Designing a nanobody against ribosomal protein bS20

The target is small ribosomal subunit protein bS20 from the PVC group.

Target sequence: MPNIKSAKKRLLTSEKSRQGNKSVKSRITTTRRKFISAVAGDDKTAADAAFGTFCSALDKGVKRGAIKKNNANRRKSRAAARLSSGFAA

Starting nanobody, numbered sequentially: EVQLQASGGGLVQPGGSLRLSCAASGIDSSLYSMSWYRQAPGKQREVVATISTRGIPLYQDSVEGRFTISRDMAKNTVYLQMNSLKPEDTAVYFCNARSISPTRESYWGQGTQVTVSS

Predicted structure:
């Protein structure tokens, strides 16, 4: 009988971890979507703000182990390059 | 009159490929930021790929590595090459041209349907 409570606790803990990682990945997707929309709309103020939010979501993803640091760094670098190349003065 | 004519949609099996074309008239598309958007049933229109006036592309995460946006300056046309298509890519696809001027004027093409199913 003692293993039943341990198994139930482990199941609930695993579900919380899975929900947390799902939320972090969803935030990365959402913030990326907002960033590319602002870039496509040629709205530099919105793009600058969305870049910050996207980078924050990537950093949280690395901290939670949802994505690797090198992956996040490459995404940040590509986003920064597009941001610096694509707007009117 | 400015027109963006989107074409190239169709029905394909998962893993298949399509190339969308957006032929521009009434503008020189090289002076515009060009983008492909898509809208799936019951969802909001979202950007999938954009290419700057300097030719720098940016893609949504879900399509990066599978989709390629490009320009043909001689034909005043923008393309979206879609490879390794998945059912979740099913949507109406639209092209958009946005001026880099302070007014940020834009033009939309008609949609072209892409359906990915077995």
């Amino acid at each position: 009988m003692p293993n039943i409570k341990s198994a139930k606790k482990r199941l609930l803990t695993s579900e919380k971890s899975r929900q947390g990682n799902k939320s972090v990945k969803s935030r990365i997707t959402t913030t990326r979507r907002k960033f590319i929309s602002a870039v496509a709309g040629d709205d530099k103020t919105a793009a600058d703000a969305a870049f910050g939010t996207f980078c924050s979501a990537l950093d949280k993803g690395v901290k939670r182990g949802a994505i690797k640091k090198n992956n996040a760094n490459r995404r940040k670098s590509r986003a920064a390059a597009r941001l610096s190349s694509g707007f009117a003065a | 009159e400015v027109q963006l004519q989107a074409s190239g949609g169709g029905l394909v099996q998962p893993g298949g490929s399509l190339r969308l074309s957006c032929a521009a008239s009434g503008i020189d598309s090289s002076l515009y930021s060009m983008s492909w958007y898509r809208q799936a049933p019951g969802k909001q229109r979202e950007v999938v790929a954009t290419i700057s006036t300097r030719g720098i592309p940016l893609y949504q995460d879900s399509v990066e590595g599978r989709f390629t946006i490009s320009r043909d300056m001689a034909k005043n046309t923008v393309y979206l090459q879609m490879n390794s298509l998945k059912p979740e890519d099913t949507a109406v696809y639209f092209c958009n041209a946005r001026s880099i001027s302070p007014t940020r004027e834009s033009y939309w093409g008609q949609g072209t349907q892409v359906t990915v199913s077995s």

All structures and binding effects described here come from computational prediction, not laboratory measurement.

Problem: Binder R98 hydrogen-bonds to the target's G41 backbone, while S52 and S99 only graze the target. Might S52Q, R98K and S99G make a weaker binder?

Solution: Yes, it is predicted to be weaker. No reliable pose emerges, so contacts cannot explain why.

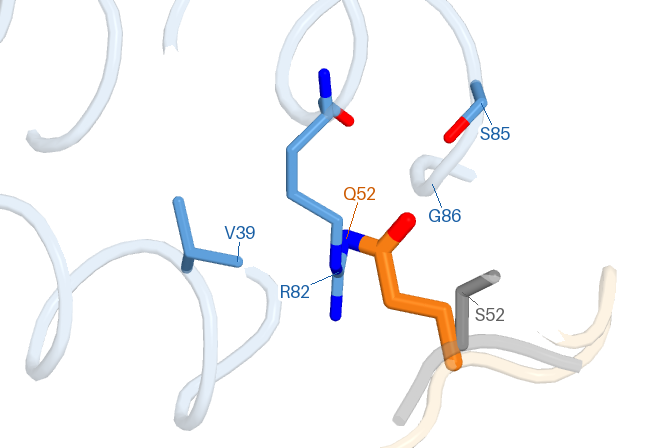
S52Q overlaid on the earlier pose near target R82, S85 and G86, with the old side chain gray, the new orange and target residues blue. These views use one predicted model apiece and draw its polar contacts as dashes; a bond that most other predictions lack is treated as absent in the text.

Problem: Binder S33 skims the target, L58 rests against target F35, I36 and R82, and R104 meets target D42. Which way does binding move with S33T, L58Q and R104Y?

Solution: Downward, in the prediction. The mutant has no dependable pose; polar glutamine may suit leucine's largely hydrophobic patch poorly.

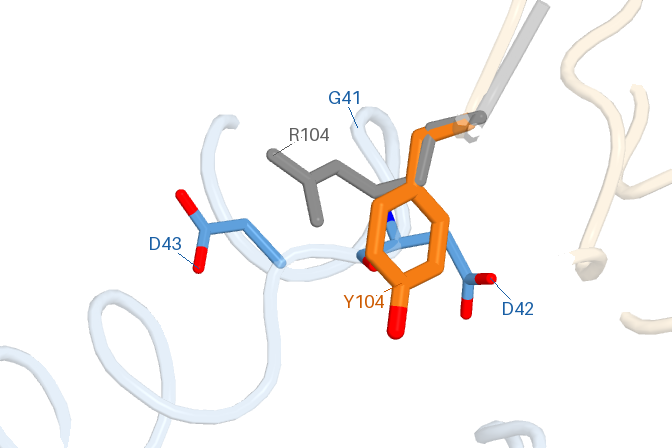
R104Y overlaid on the earlier pose near target G41, D42 and D43.

Problem: In CDR2, T50 hydrogen-bonds to target R82, and the Y59 backbone to target R32. Is binding lower or higher after T50F and Y59T?

Solution: Predicted binding is far higher, making this the running best. F50 lies against target V39, A40 and G86, and T59 keeps the backbone bond. Binder P57 and Q60 gain hydrogen bonds as I56 loses one and E64 loses its salt bridges. Burying the ring plausibly helps, though neither substitution is tested alone.

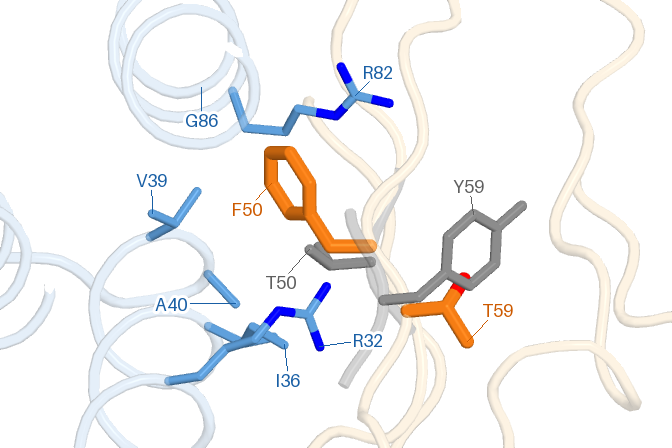
T50F and Y59T with target R32, V39, A40, R82 and G86.

Problem: S33 in CDR1 only brushes target G86. What would you expect S33A to do?

Solution: Probably strengthen predicted binding greatly, and it is carried forward. A33 still hardly meets the target, but binder R98 trades a bond to the target's A40 backbone for bonds to V39 and G86, while binder R104 loses its bonds to the target backbone. Removing the hydroxyl may let R98 settle better.

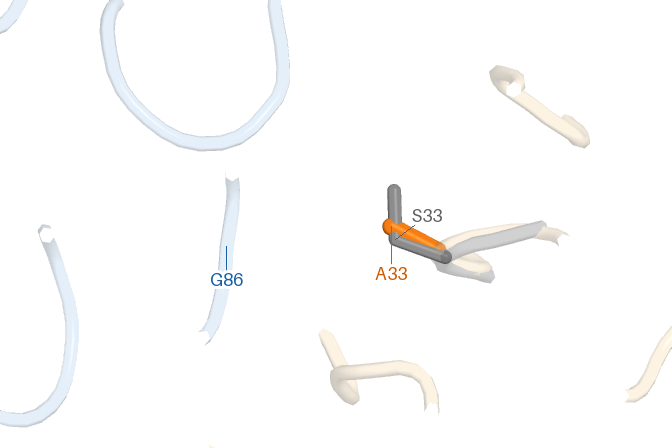
S33A beside target G86.

Problem: The binder's P57 backbone bonds to target R82, and L58 touches target I36, V39 and R82. Might P57T and L58V weaken binding?

Solution: Yes, the prediction is far weaker. T57 loses the bond and V58 no longer reaches target V39. The pair may seat CDR2 less snugly.

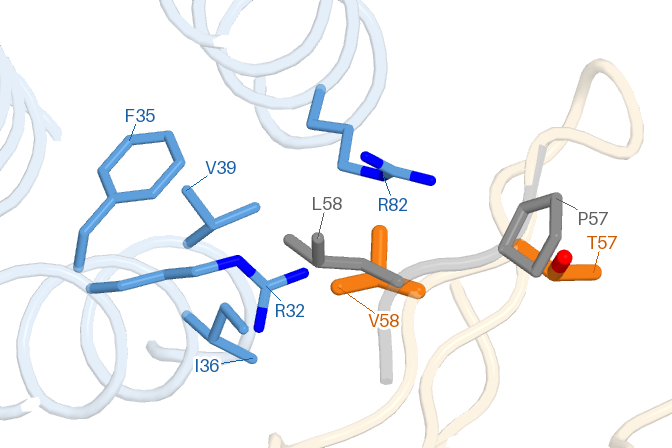
L58V and P57T with target I36, V39 and R82.

Problem: Binder R54 touches target A89, while R98 in CDR3 bonds to the target backbone at V39, G41 and G86. In which direction do R54Y and R98K shift binding?

Solution: Sharply downward, as modelled, with no trustworthy pose. Lysine probably cannot reproduce arginine's spread of hydrogen bonds, although R54Y may also contribute.

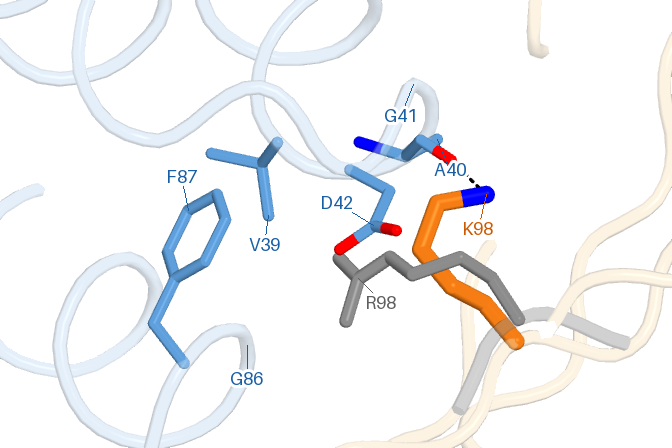
R98K with target V39, G41 and G86.

Problem: Binder S52 sits against target S85, and I100 against target A88 and A89. Is binding lower or higher after S52E and I100K?

Solution: Much lower, by prediction. E52 still touches target S85, and K100 bonds to that serine's backbone but leaves the alanines. Binder F50, L58 and R98 also lose some packing. Charged side chains may fit this uncharged end of the target badly.

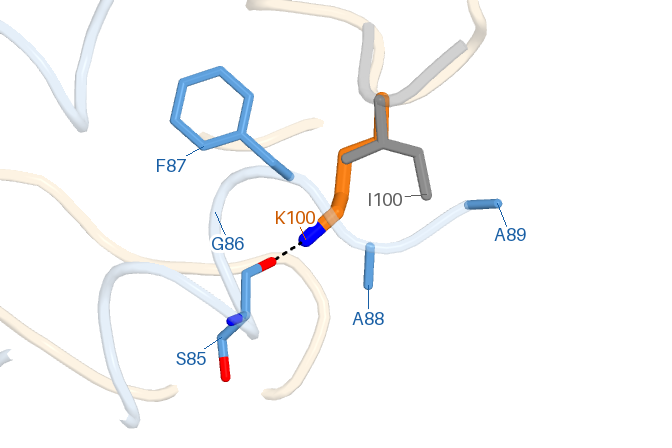
I100K with target S85, A88 and A89.

Problem: S35 in CDR1 lies just within reach of target A40. What, if anything, should S35D do?

Solution: It is expected to weaken binding severely. No credible pose is found, perhaps because a carboxylate is costly to bury beside a nonpolar surface.

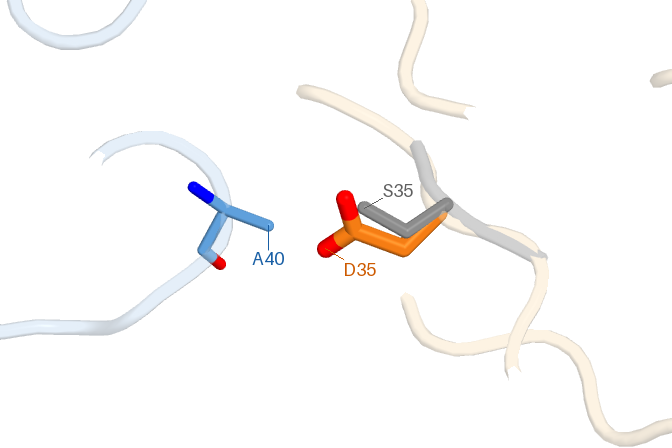
S35D overlaid on the earlier pose near target A40.

Problem: Binder I56 touches target R82, the T59 backbone bonds to target R32, and I100 covers target A88 and A89. Might I56M, T59H and I100V give a weaker binder?

Solution: Not weaker; it is predicted to be stronger and becomes the running best. M56 adds target A81, V100 adds target F87, and H59 keeps the bond. Binder T53 gains bonds to the target's S85 and A88 backbone, which may help offset some packing lost by binder F50 and L58. No single substitution can be credited.

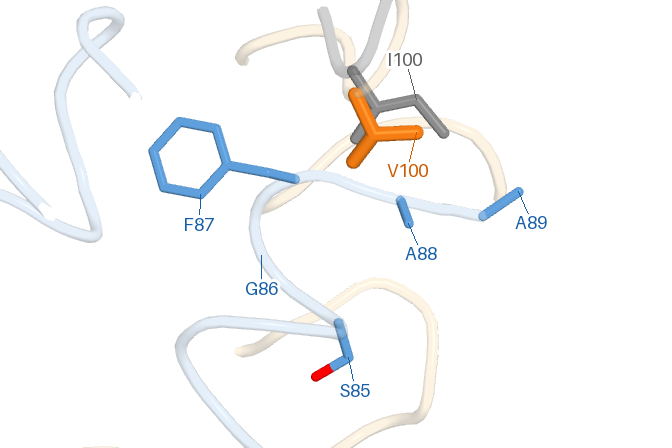
I100V with target F87, A88 and A89.

Problem: Binder F50 covers target V39 and A40, and R98 bridges the target's V39, G41 and G86 backbone. Which way does binding go with F50G and R98P?

Solution: Steeply downward in the prediction, with no convincing pose. Glycine has no ring to bury and proline donates no hydrogen bonds, so both anchors probably disappear.

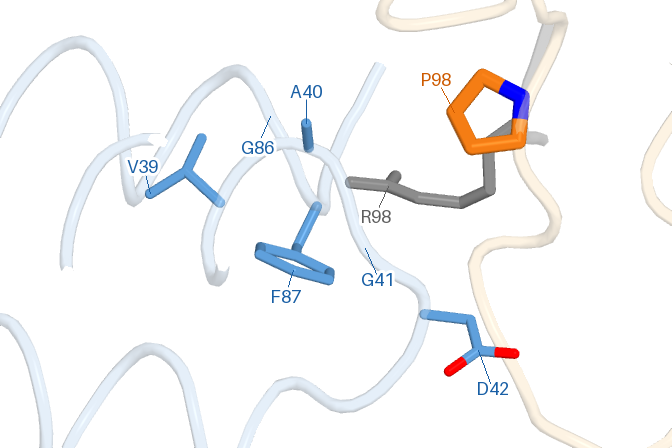
R98P overlaid on the earlier pose near target V39, G41 and G86.

Problem: Binder V100 rests on target F87, A88 and A89. Is binding lower or higher after V100I?

Solution: Neither; predicted binding is essentially the same, and valine stays. Isoleucine touches the same residues, so its extra carbon seems to add little.

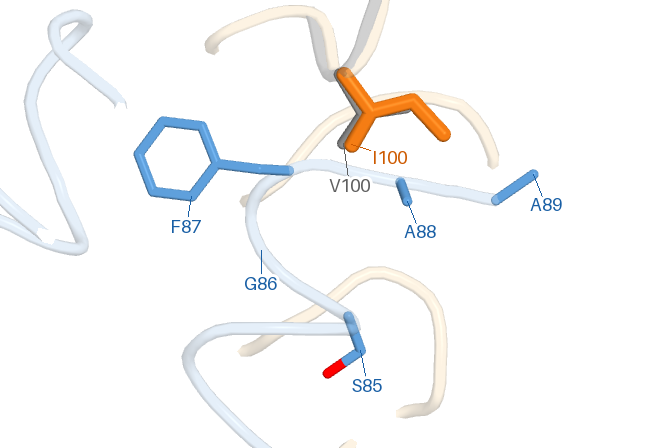
V100I with target F87, A88 and A89.

Problem: Binder M56 touches target A81 and R82, the P57 backbone bonds to that arginine, and V100 meets the target's tail. What would you expect from M56F, P57T and V100I?

Solution: Probably nothing; the prediction is about level, and the running best stands. F56 touches target R82 and S85, T57 keeps the backbone bond, and I100 misses target F87. Binder T53 loses its bonds while L58 regains target V39, possibly in compensation. Proline appears dispensable here.

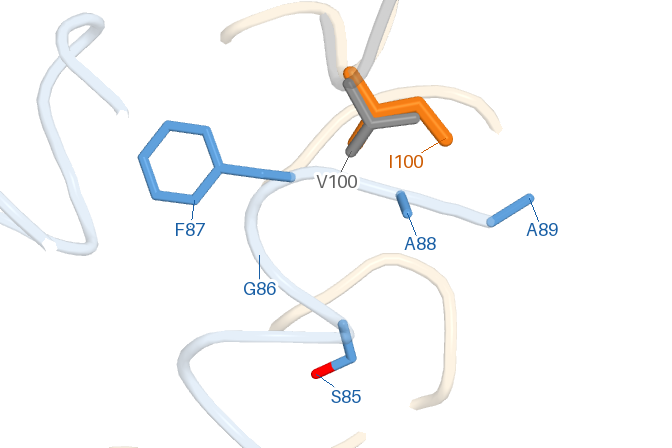
V100I near target residues S85 to A89.

Problem: Binder R54 lies against target S85, and R104 against target D42 and F87. Might R54Y and R104L weaken binding?

Solution: Yes, by a large predicted margin. Y54 retains target S85, but L104 loses target D42, and binder T53 loses its bond to S85. Leucine may be a poor neighbor for aspartate, though the substitutions' effects cannot be separated.

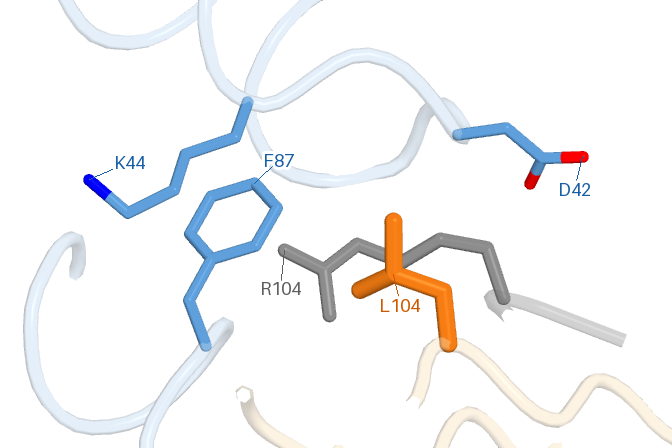
R104L with target D42, K44 and F87.

Problem: Binder A33 scarcely reaches target G86, and R54 touches target S85. In which direction do A33K and R54F move binding?

Solution: Far downward, as computed. K33 bonds to the target's V39, G41 and G86 backbone, and F54 shifts to target A88, but binder T53, P57 and H59 all lose hydrogen bonds. Lysine may crowd the site used by binder R98 and displace CDR2.

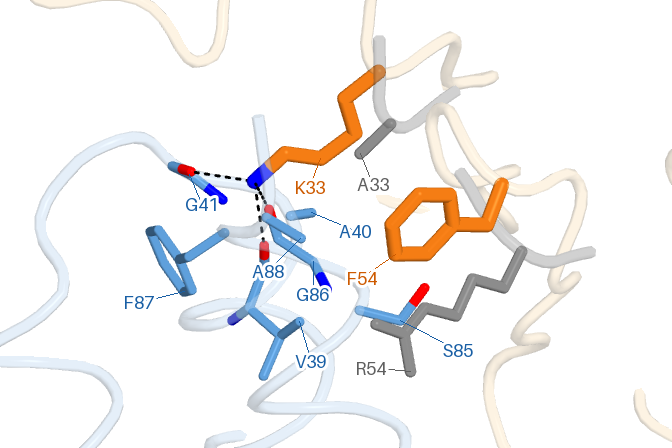
A33K and R54F with target V39, G41, S85, G86 and A88.

Problem: Binder S52 now hydrogen-bonds to target S85. Is binding lower or higher after S52Q alone?

Solution: Lower, according to the prediction. Q52 bonds to the target's R82 backbone instead, and binder T53 loses its bonds to target S85 and A88. Despite gains elsewhere, the longer side chain probably pushes this part of CDR2 away.

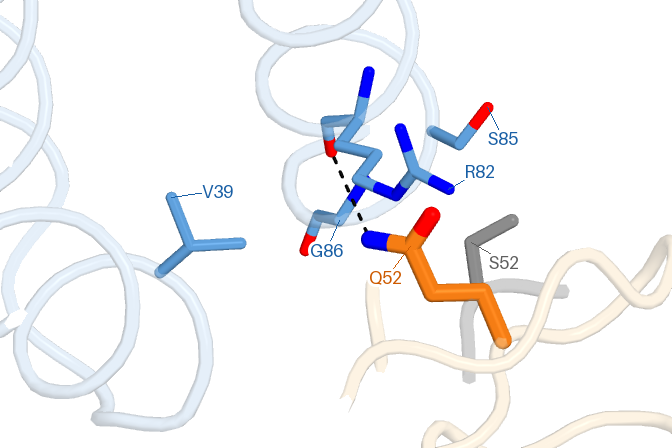
S52Q with target R82, S85 and G86.

Problem: Binder Y32 makes no lasting target contact, V100 covers target F87 to A89, and R104 touches target D42 and F87. What should Y32F, V100I and R104H do?

Solution: They are expected to strengthen binding, and all are kept. F32 stays off the target, I100 keeps valine's contacts, and H104 adds a bond to the target's D42 backbone. Binder F50 regains target G86, and T53 adds a backbone-to-backbone bond with target S85. Since V100I alone is neutral, the gain probably involves R104H, Y32F or both.

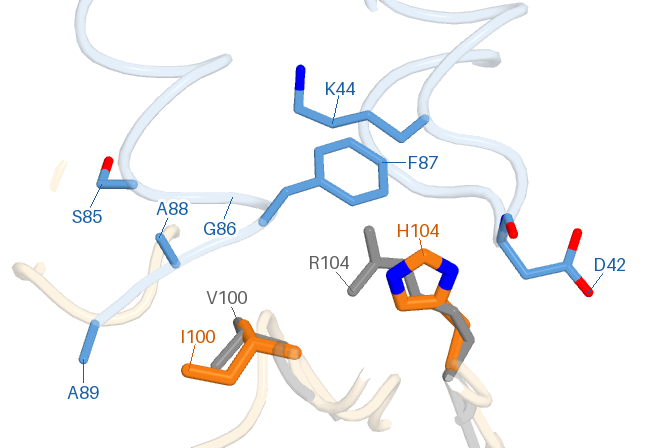
V100I and R104H with target D42, F87, A88 and A89.

This mutant is the overall best, predicted to bind far better than the start. It carries Y32F, S33A, T50F, I56M, Y59H and R104H.

Final sequence: EVQLQASGGGLVQPGGSLRLSCAASGIDSSLFAMSWYRQAPGKQREVVAFISTRGMPLHQDSVEGRFTISRDMAKNTVYLQMNSLKPEDTAVYFCNARSISPTHESYWGQGTQVTVSS

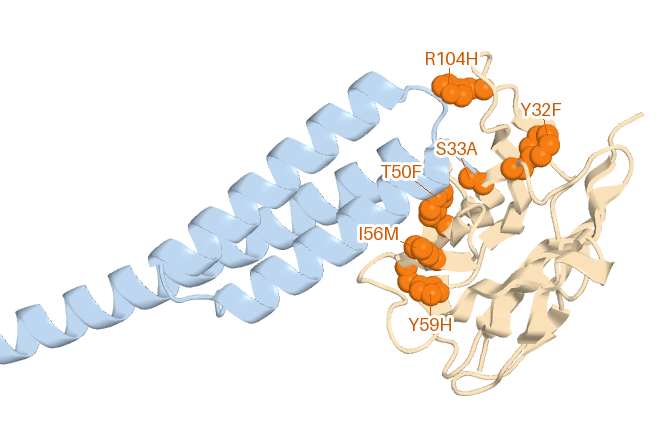
The final complex, with the target pale blue, the binder pale orange and side chains that differ from the start as orange spheres.

The predictions favor a binder that lays hydrophobic side chains on the target's helices: V47 and L58 on target I36, F50 on target V39 and A40, and methionine or a similar residue at 56 on target R82. Valine or isoleucine at 100 suits the target's tail. Binder positions 57 and 59 bond through their backbones and tolerate some variation, while D61 forms a salt bridge with target R32.

They also favor hydrogen bonds to the target's backbone, from arginine at 98, threonine at 53 and histidine at 104, along with small residues nearby: alanine at 33 and serine at 52. They disfavor aspartate at 35 and longer side chains at 52. On the less certain evidence of combined substitutions, they also argue against lysine at 33 or 100, aromatic rings at 54, leucine or tyrosine at 104, and replacing binder F50, L58 or R98.